# Side-chain swaps in a minibinder against a bacterial four helix bundle protein

The target was a four helix bundle protein from bacteria.

Target sequence: MYSLKWHKNLSEEKWFNRSRGQQVLMIANELNRAKNHIVTGRTDSVNECYERAFELTDLTSSDPKWRGKLKELRRFREVLAMQYTAEKKDIRMNTLLYIHLIRLSAEASRLLFPAKTIPK

Starting binder sequence: SKILEKILFKLLVIYMKLNDILNEVQEEAEEIERRGELATIPGRIRSKILKIIIKILLYIIDKLNKIIYKVEDKVWQ

Folding the sequences together gives this model.
């Protein structure tokens, strides 16, 4: 049994019913929110965004749809943890996390990076 | 509800595209400074215009973010 701090009503059933692209978009949204809070100096809000991103990433890692990319999700989580624990949040690292996450899903890449990320 | 889920994901895409535009404008404003273009009148004017655009985009993005939080709450409730 798990207990989520931010996504209290989110069940595995509800989350796993989302496509990989939808899951990626929800996590990436927290990185956009975090970037904007970094810019405005709202440190507590930055940490909340990263904590929300961790919760969604961990749920996503439990989803069988991601078995073939579990290594990439775990690497993303490792880099996110380094950013979260950093004393000063680096906007460039936040952008790299965002880009790498979006590229894990062809659906998300087509929606957000159509000219730069379209494979063959 | 399935309708709210569709609305949420459409709003998320719009929000992310607006953030991409903001990032591009912010990068262009930074590039003007890195190239020393602030030493010229055209460069100073362009920098000022970009900063106004950034302010407008941040305002719109903030309002949209608040709407997205409200819709997100309803989707998972």
């Amino acid at each position: 049994m798990y207990s989520l701090k931010w996504h209290k009503n989110l069940s595995e059933e509800k989350w796993f019913n989302r496509s990989r692209g939808q899951q990626v978009l929800m996590i990436a949204n927290e990185l956009n929110r975090a970037k904007n809070h970094i810019v405005t100096g709202r440190t507590d809000s930055v940490n909340e965004c990263y904590e929300r991103a961790f919760e969604l990433t961990d749920l996503t890692s439990s989803d069988p749809k991601w078995r073939g990319k579990l290594k990439e999700l775990r690497r993303f989580r490792e880099v996110l943890a380094m950013q979260y624990t950093a004393e000063k949040k680096d906007i460039r690292m936040n952008t790299l996390l965002y880009i790498h996450l979006i590229r894990l899903s062809a659906e998300a890449s087509r929606l957000l990076f159509p000219a730069k990320t379209i494979p063959k | 509800s399935k309708i709210l889920e569709k609305i949420l994901f459409k709003l998320l895409v719009i929000y992310m595209k607006l953030n991409d535009i903001l990032n591009e404008v912010q990068e262009e404003a930074e590039e003007i400074e890195r190239r020393g273009e602030l030493a010229t009148i055209p460069g100073r004017i362009r920098s000022k215009i970009l900063k106004i655009i950034i302010k407008i985009l941040l305002y719109i993005i903030d309002k949209l973010n608040k709407i997205i939080y409200k819709v997100e709450d309803k989707v998972w409730q």

All structures and binding changes described here were computed predictions, not measurements.

## Helix 1 and the end of helix 2

Trial 1 made the swap N19E in binder helix 1, where the asparagine lay against target N32 and hydrogen bonded to target N36. The variant ranked far worse than the starting design, which remained the current lead. It could not be placed reliably on the target, so its contacts were unknown. Glutamate is longer, charged and unable to donate a side-chain hydrogen bond, which may have suited these neutral amides poorly.

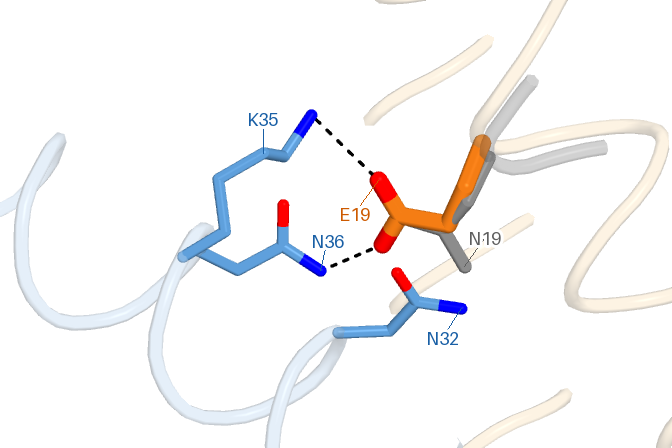
Binder swap N19E, with the old side chain in gray, the new one in orange, and target N32, K35 and N36 in blue. These views use one predicted model apiece and draw its polar contacts as dashes; the discussion ignores those that don't recur across predictions.

Trial 2 introduced W76Y at the end of binder helix 2. The tryptophan nestled among target L10, K14, W15, R18 and M26 and made a backbone hydrogen bond with K14. This swap was predicted to destabilize the complex and was dropped. Tyrosine retained only target L10 and M26, although binder Y69 gained contact with target R52. A single ring probably covered too little of this broad patch.

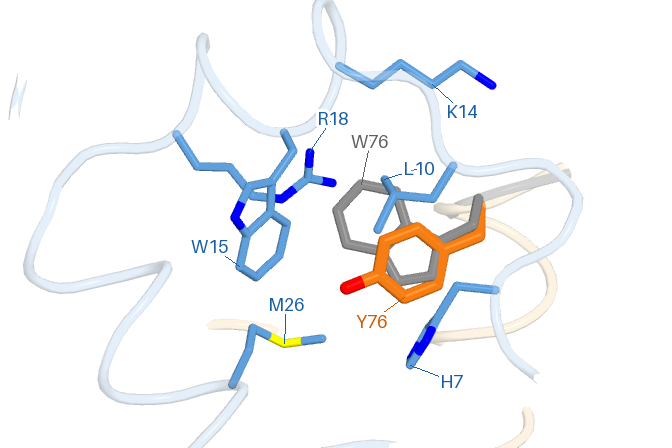
Binder swap W76Y among target H7, L10, K14, W15, R18 and M26.

In trial 3, F9M replaced a phenylalanine of binder helix 1 that rested on target R18, Q22 and M26. The variant was predicted to bind worse and was set aside. Methionine touched target Q22 and L25 but lost R18 and M26, suggesting that a flexible chain was a poor substitute for the flat ring.

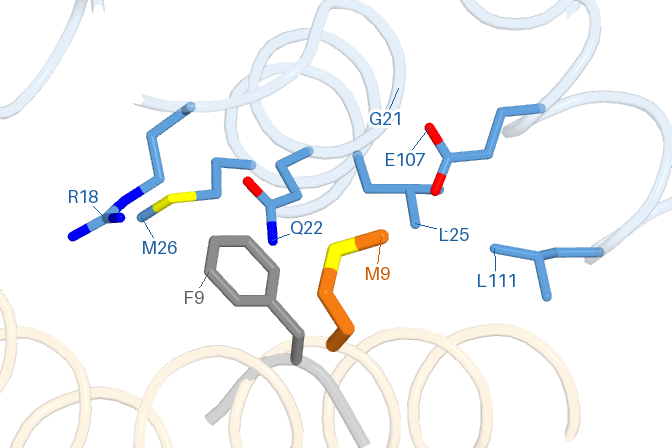
Binder swap F9M near target R18, Q22, L25 and M26.

## Helix 1 near target K35 and L112

Trial 4 tested N23D at a binder asparagine that hydrogen bonded to target K35. The ranking was essentially unchanged, and the current lead stood. Aspartate lay against the same lysine and formed a salt bridge with it. The added attraction may have been offset by the cost of drawing charged groups away from water.

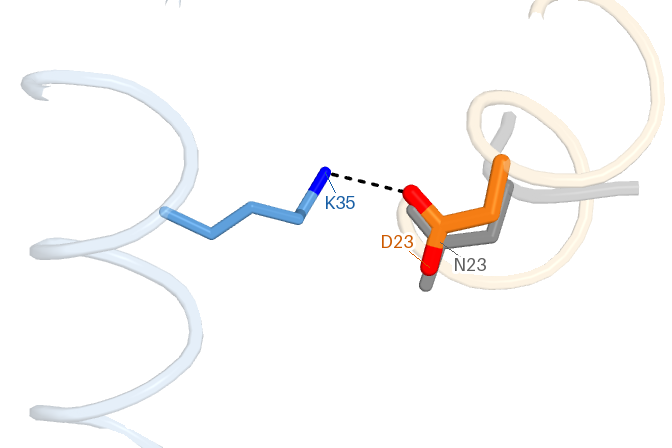
Binder swap N23D beside target K35.

Trial 5 made D20Q in binder helix 1, where the aspartate only grazed target Y98 and L112. The swap was predicted to stabilize the complex greatly, and this variant became the current lead. Glutamine hydrogen bonded to the backbone of target L112, while binder M16 gained contact with target Y98 and binder Y69 with target R52. The likely explanation was that glutamine reaches farther than aspartate and can donate a hydrogen bond to a backbone carbonyl. Removing a charge beside nonpolar side chains may also have helped.

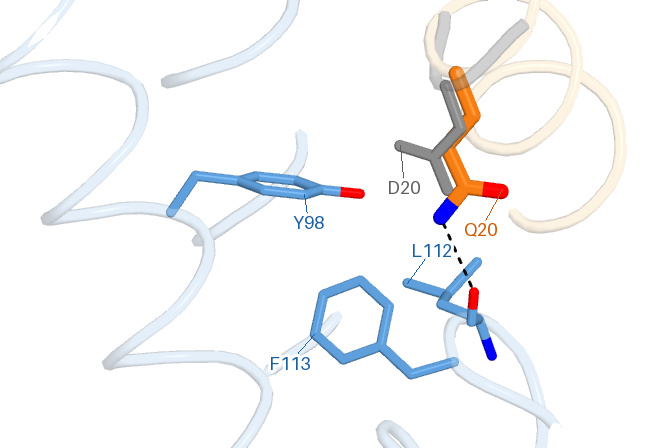
Binder swap D20Q with target Y98, L112 and F113.

Trial 6 added Q26E to the current lead, changing a binder glutamine that hydrogen bonded to target K35. Predicted binding stayed about the same, so the swap was not kept. Glutamate formed a salt bridge with that lysine, but binder E72 lost its salt bridge with target R33. As at binder position 23, a charge pair seemed to offer little over a neutral hydrogen bond.

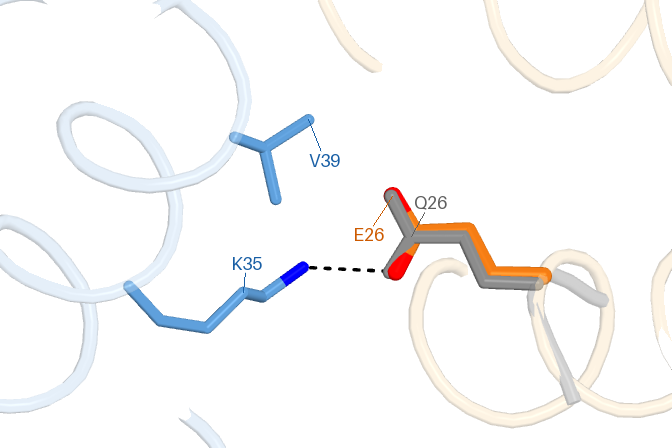
Binder swap Q26E with target K35 and V39.

## The surface around target N32 and R33

Trial 7 introduced I68Y in binder helix 2, where the isoleucine made only marginal contact with target R33. The variant ranked level with the current lead and was not adopted. Tyrosine merely brushed target M26 and N29. Binder L12 gained contacts with target L25 and M26, as did binder Y15 with target N32. However, binder N65 lost its hydrogen bond to target R33, and binder E72 its salt bridges with target R33 and R52. These gains and losses may have cancelled.

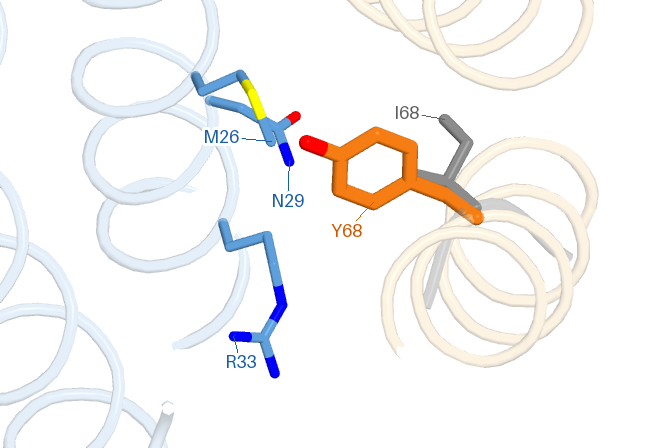
Binder swap I68Y near target M26, N29 and R33.

In trial 8, N19Y replaced the binder asparagine that touched target N32 and hydrogen bonded to target N36. The variant was predicted to bind far worse and was discarded. No dependable arrangement of the complex emerged. Together with N19E, this suggested that the site needed a compact, neutral amide, although there were no new contacts to support that reading.

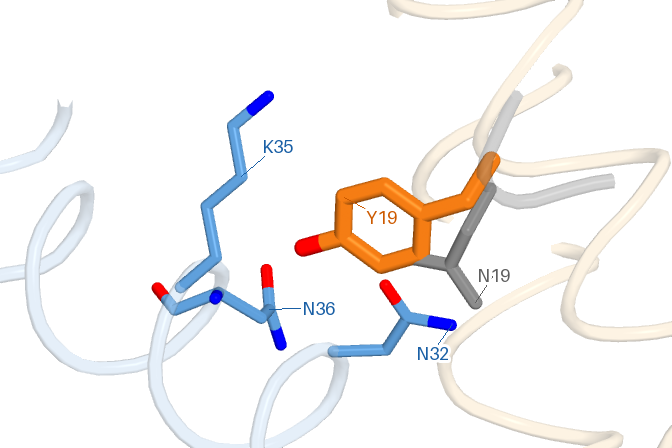
Binder swap N19Y with target N32, K35 and N36.

Trial 9 tested Y69W in binder helix 2, where the tyrosine leaned against target R33 and R52. The swap was predicted to destabilize the complex severely, and tyrosine was retained. Tryptophan still touched both arginines, but binder Y15 and N65 lost contact with target R33, and binder M16 with target Y98. The bulkier ring may have shifted R33 or the seating of the binder, loosening contacts elsewhere.

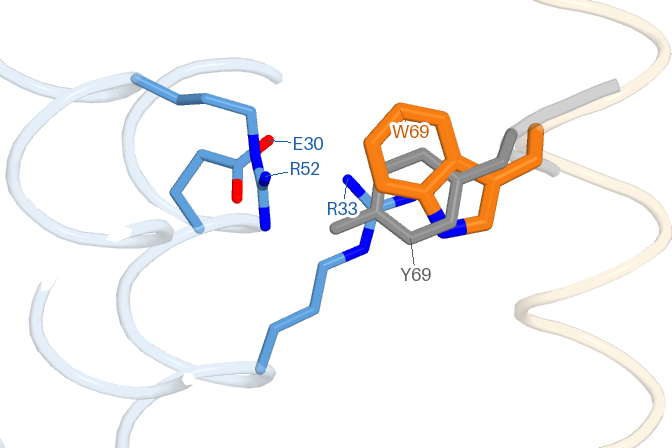
Binder swap Y69W beside target E30, R33 and R52.

## Aromatic side chains on both binder helices

Trial 10 made W76L. In the current lead, this binder tryptophan contacted target N9, L10, K14, W15, R18 and M26 and had a backbone hydrogen bond with K14. The variant ranked far worse and was dropped. Leucine reached only target L10, W15 and M26, the hydrogen bond disappeared, and binder E72 lost its salt bridge with target R52. Hydrophobicity alone apparently could not replace the breadth of the indole ring.

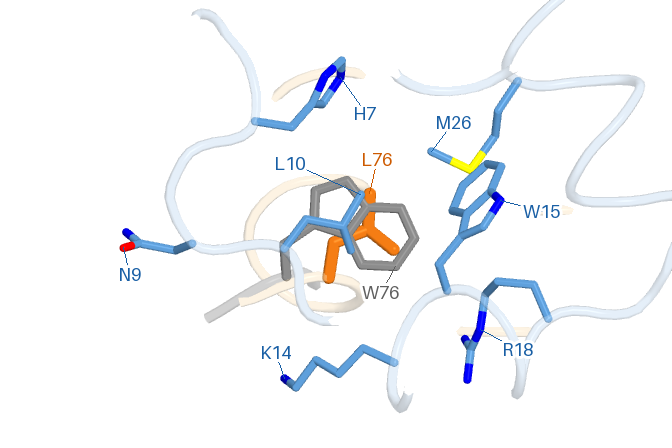
Binder swap W76L among target N9, L10, K14, W15, R18 and M26.

Trial 11 introduced F9I, removing the binder ring that spanned target R18, Q22 and M26. Predicted binding was far worse, so phenylalanine stayed. Isoleucine touched only target Q22, and binder M16 lost contact with target Y98. Like methionine, it lacked an aromatic face, and its shorter, branched shape probably left even more of the surface uncovered.

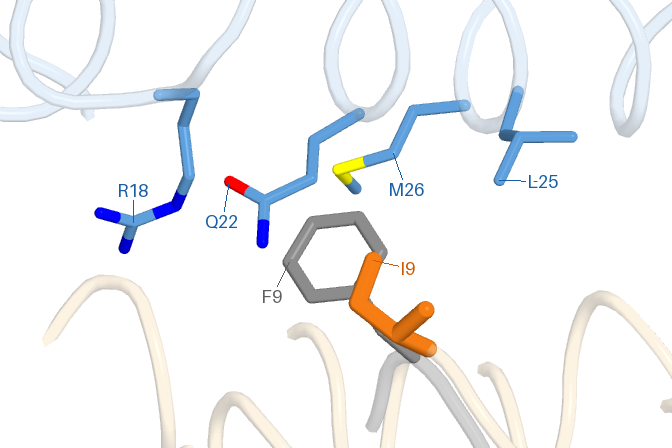
Binder swap F9I near target R18, Q22, L25 and M26.

Trial 12 repeated W76Y, now in the binder carrying Q20, whose tryptophan lay among target N9, L10, K14, W15, R18 and M26. The variant ranked far worse than the current lead and was set aside. Tyrosine kept target L10, R18 and M26, but binder positions 76 and 77 both lost their backbone hydrogen bonds with target K14. Binder M16 also lost target Y98, although binder L12 gained contact with target M26. The full indole seemed necessary to hold this end of the binder in place.

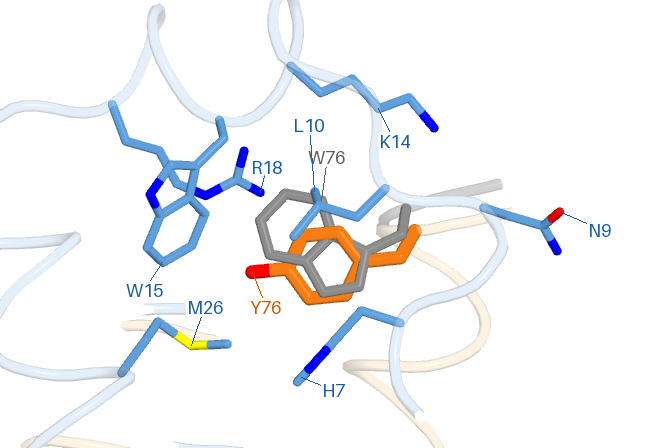
Binder swap W76Y with target N9, L10, K14, W15, R18 and M26.

In trial 13, Y15Q replaced a tyrosine of binder helix 1 that rested against target N29 and R33. The variant was predicted to bind better and became the current lead. Glutamine itself only skimmed target N29, but binder F9 gained contact with target E107, and binder L12 with target L25 and M26. Binder E72 no longer sat near the like charge of target E30, though the hydrogen bond from binder N65 to target R33 and the contact of binder Y69 with target R52 were lost. The benefit was probably indirect, with the slimmer side chain letting the helices settle differently.

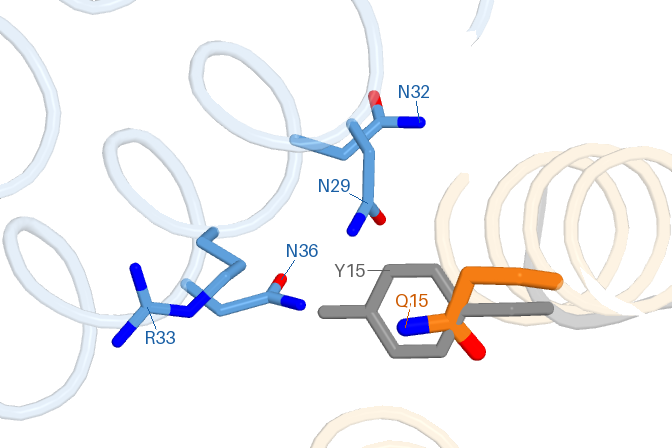
Binder swap Y15Q near target N29, N32, R33 and N36.

## Helix 2 and the interface edges

Trial 14 tested V75E in binder helix 2, where the valine scarcely reached target R18. The predicted stability of the complex was about the same, and the swap was not carried forward. Glutamate made a salt bridge with that arginine, but competition from water may have left the pair with little net value.

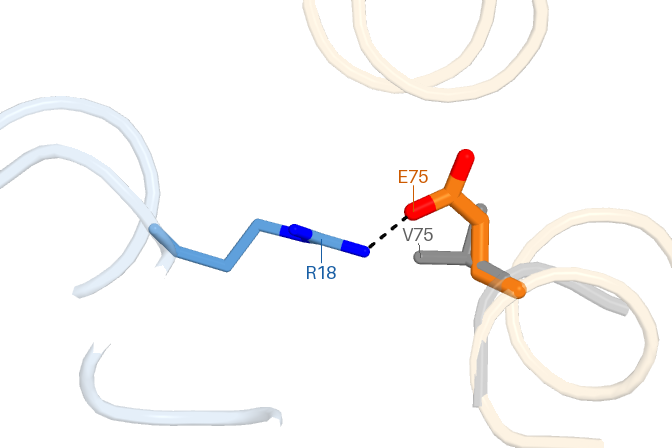
Binder swap V75E beside target R18.

Trial 15 made E72V at a binder glutamate that, in the current lead, lay against target M26. The variant ranked neither better nor worse, so glutamate stayed. Valine preserved that contact. Binder W76 gained target H7 but lost side-chain contact with K14 and R18, and binder M16 lost target L25. The negative charge at binder position 72 appeared dispensable in this background.

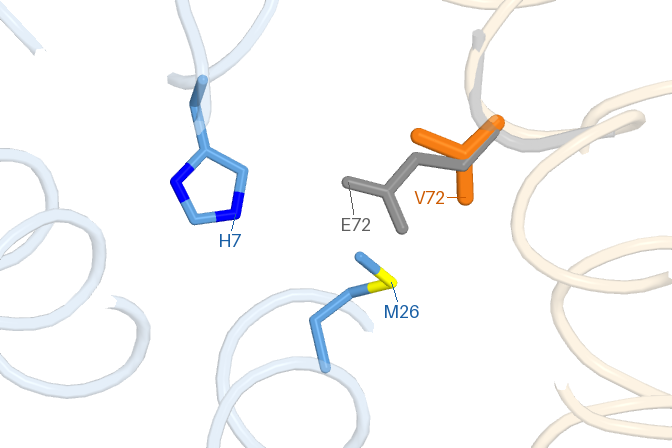
Binder swap E72V with target H7 and M26.

Trial 16 returned to I68Y, with the binder isoleucine now making only faint contact with target N29. The swap was predicted to stabilize the complex, and the variant became the current lead. Tyrosine lay against target R33, binder Q15 gained hydrogen bonds to target N29 and R33, and binder V13 reached target L111. Binder E5 fitted less closely against target R18, and binder F9 lost target E107 and L111. Only Y15Q distinguished this background from that of trial 7, where the same swap was neutral. Removing the ring at binder position 15 had probably made room for another to meet target R33 from helix 2.

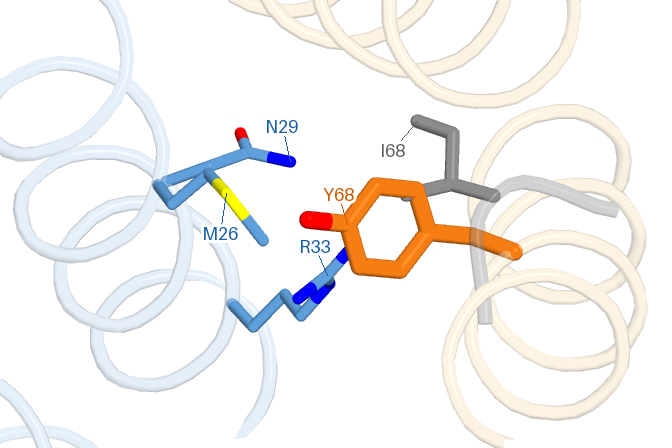
Binder swap I68Y with target M26, N29 and R33.

Trial 17 retested Q26E, with the binder glutamine still hydrogen bonded to target K35. The variant was predicted to bind about as well as the current lead and was not kept. The salt bridge with the lysine formed again, and binder N19 gained a hydrogen bond to target N32, while binder V13 lost target L111. Once more, an acid opposite this lysine seemed to bring no net advantage.

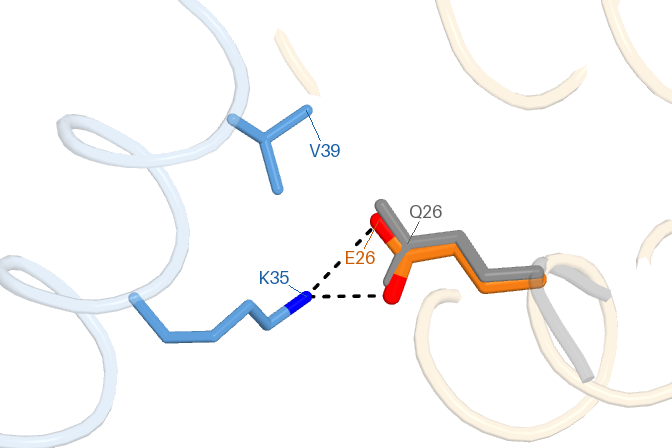
Binder swap Q26E near target K35 and V39.

Trial 18 introduced Q77Y at the binder's terminal loop residue, which made a backbone hydrogen bond with target K14. The ranking hardly moved, and the current lead was retained. Tyrosine kept the same bond, presumably because a main-chain interaction depends little on the side chain.

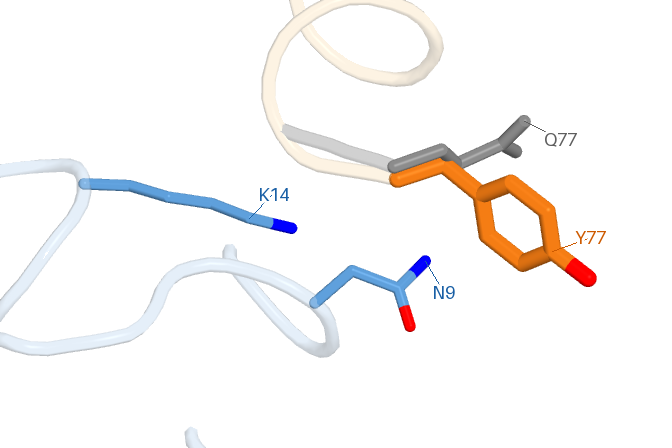
Binder swap Q77Y beside target N9 and K14.

## The whole interface

The best design came from trial 16 and carried Y15Q, D20Q and I68Y. It ranked far better than the starting design, and its interface was predicted with confidence.

Final binder sequence: SKILEKILFKLLVIQMKLNQILNEVQEEAEEIERRGELATIPGRIRSKILKIIIKILLYIIDKLNKIYYKVEDKVWQ

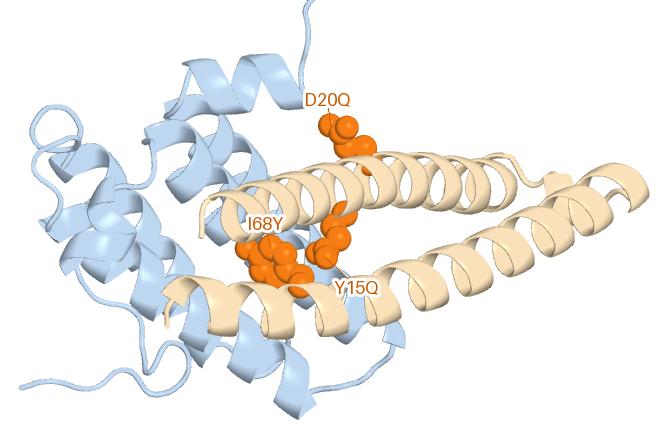
The final complex, with the target in pale blue, the binder in pale orange, and side chains that differ from the start as orange spheres.

The predictions favored a binder with aromatic side chains matched to their sites: tryptophan at position 76 for the broad patch around target L10, W15 and M26, phenylalanine at 9 beside target Q22, and tyrosine at 69 against target R33 and R52. Binder L12 and M16 supplied nonpolar contact around target L25, though neither was varied.

Neutral amides were favored in the middle of binder helix 1: asparagine at 19 for target N36, glutamine at 20 for the backbone of target L112, and glutamine at 15 for target N29 and R33. Tyrosine at binder position 68 improved predicted binding only once Q15 was present, so these positions are best considered together.

The changes to avoid, according to the predictions, were a smaller side chain at binder position 76, loss of the ring at 9, tryptophan at 69, and glutamate or tyrosine at 19. New salt bridges to target K35 or R18 were tolerated but brought no predicted gain, so shape and well-placed hydrogen bonds appeared to matter more to this target than added charge.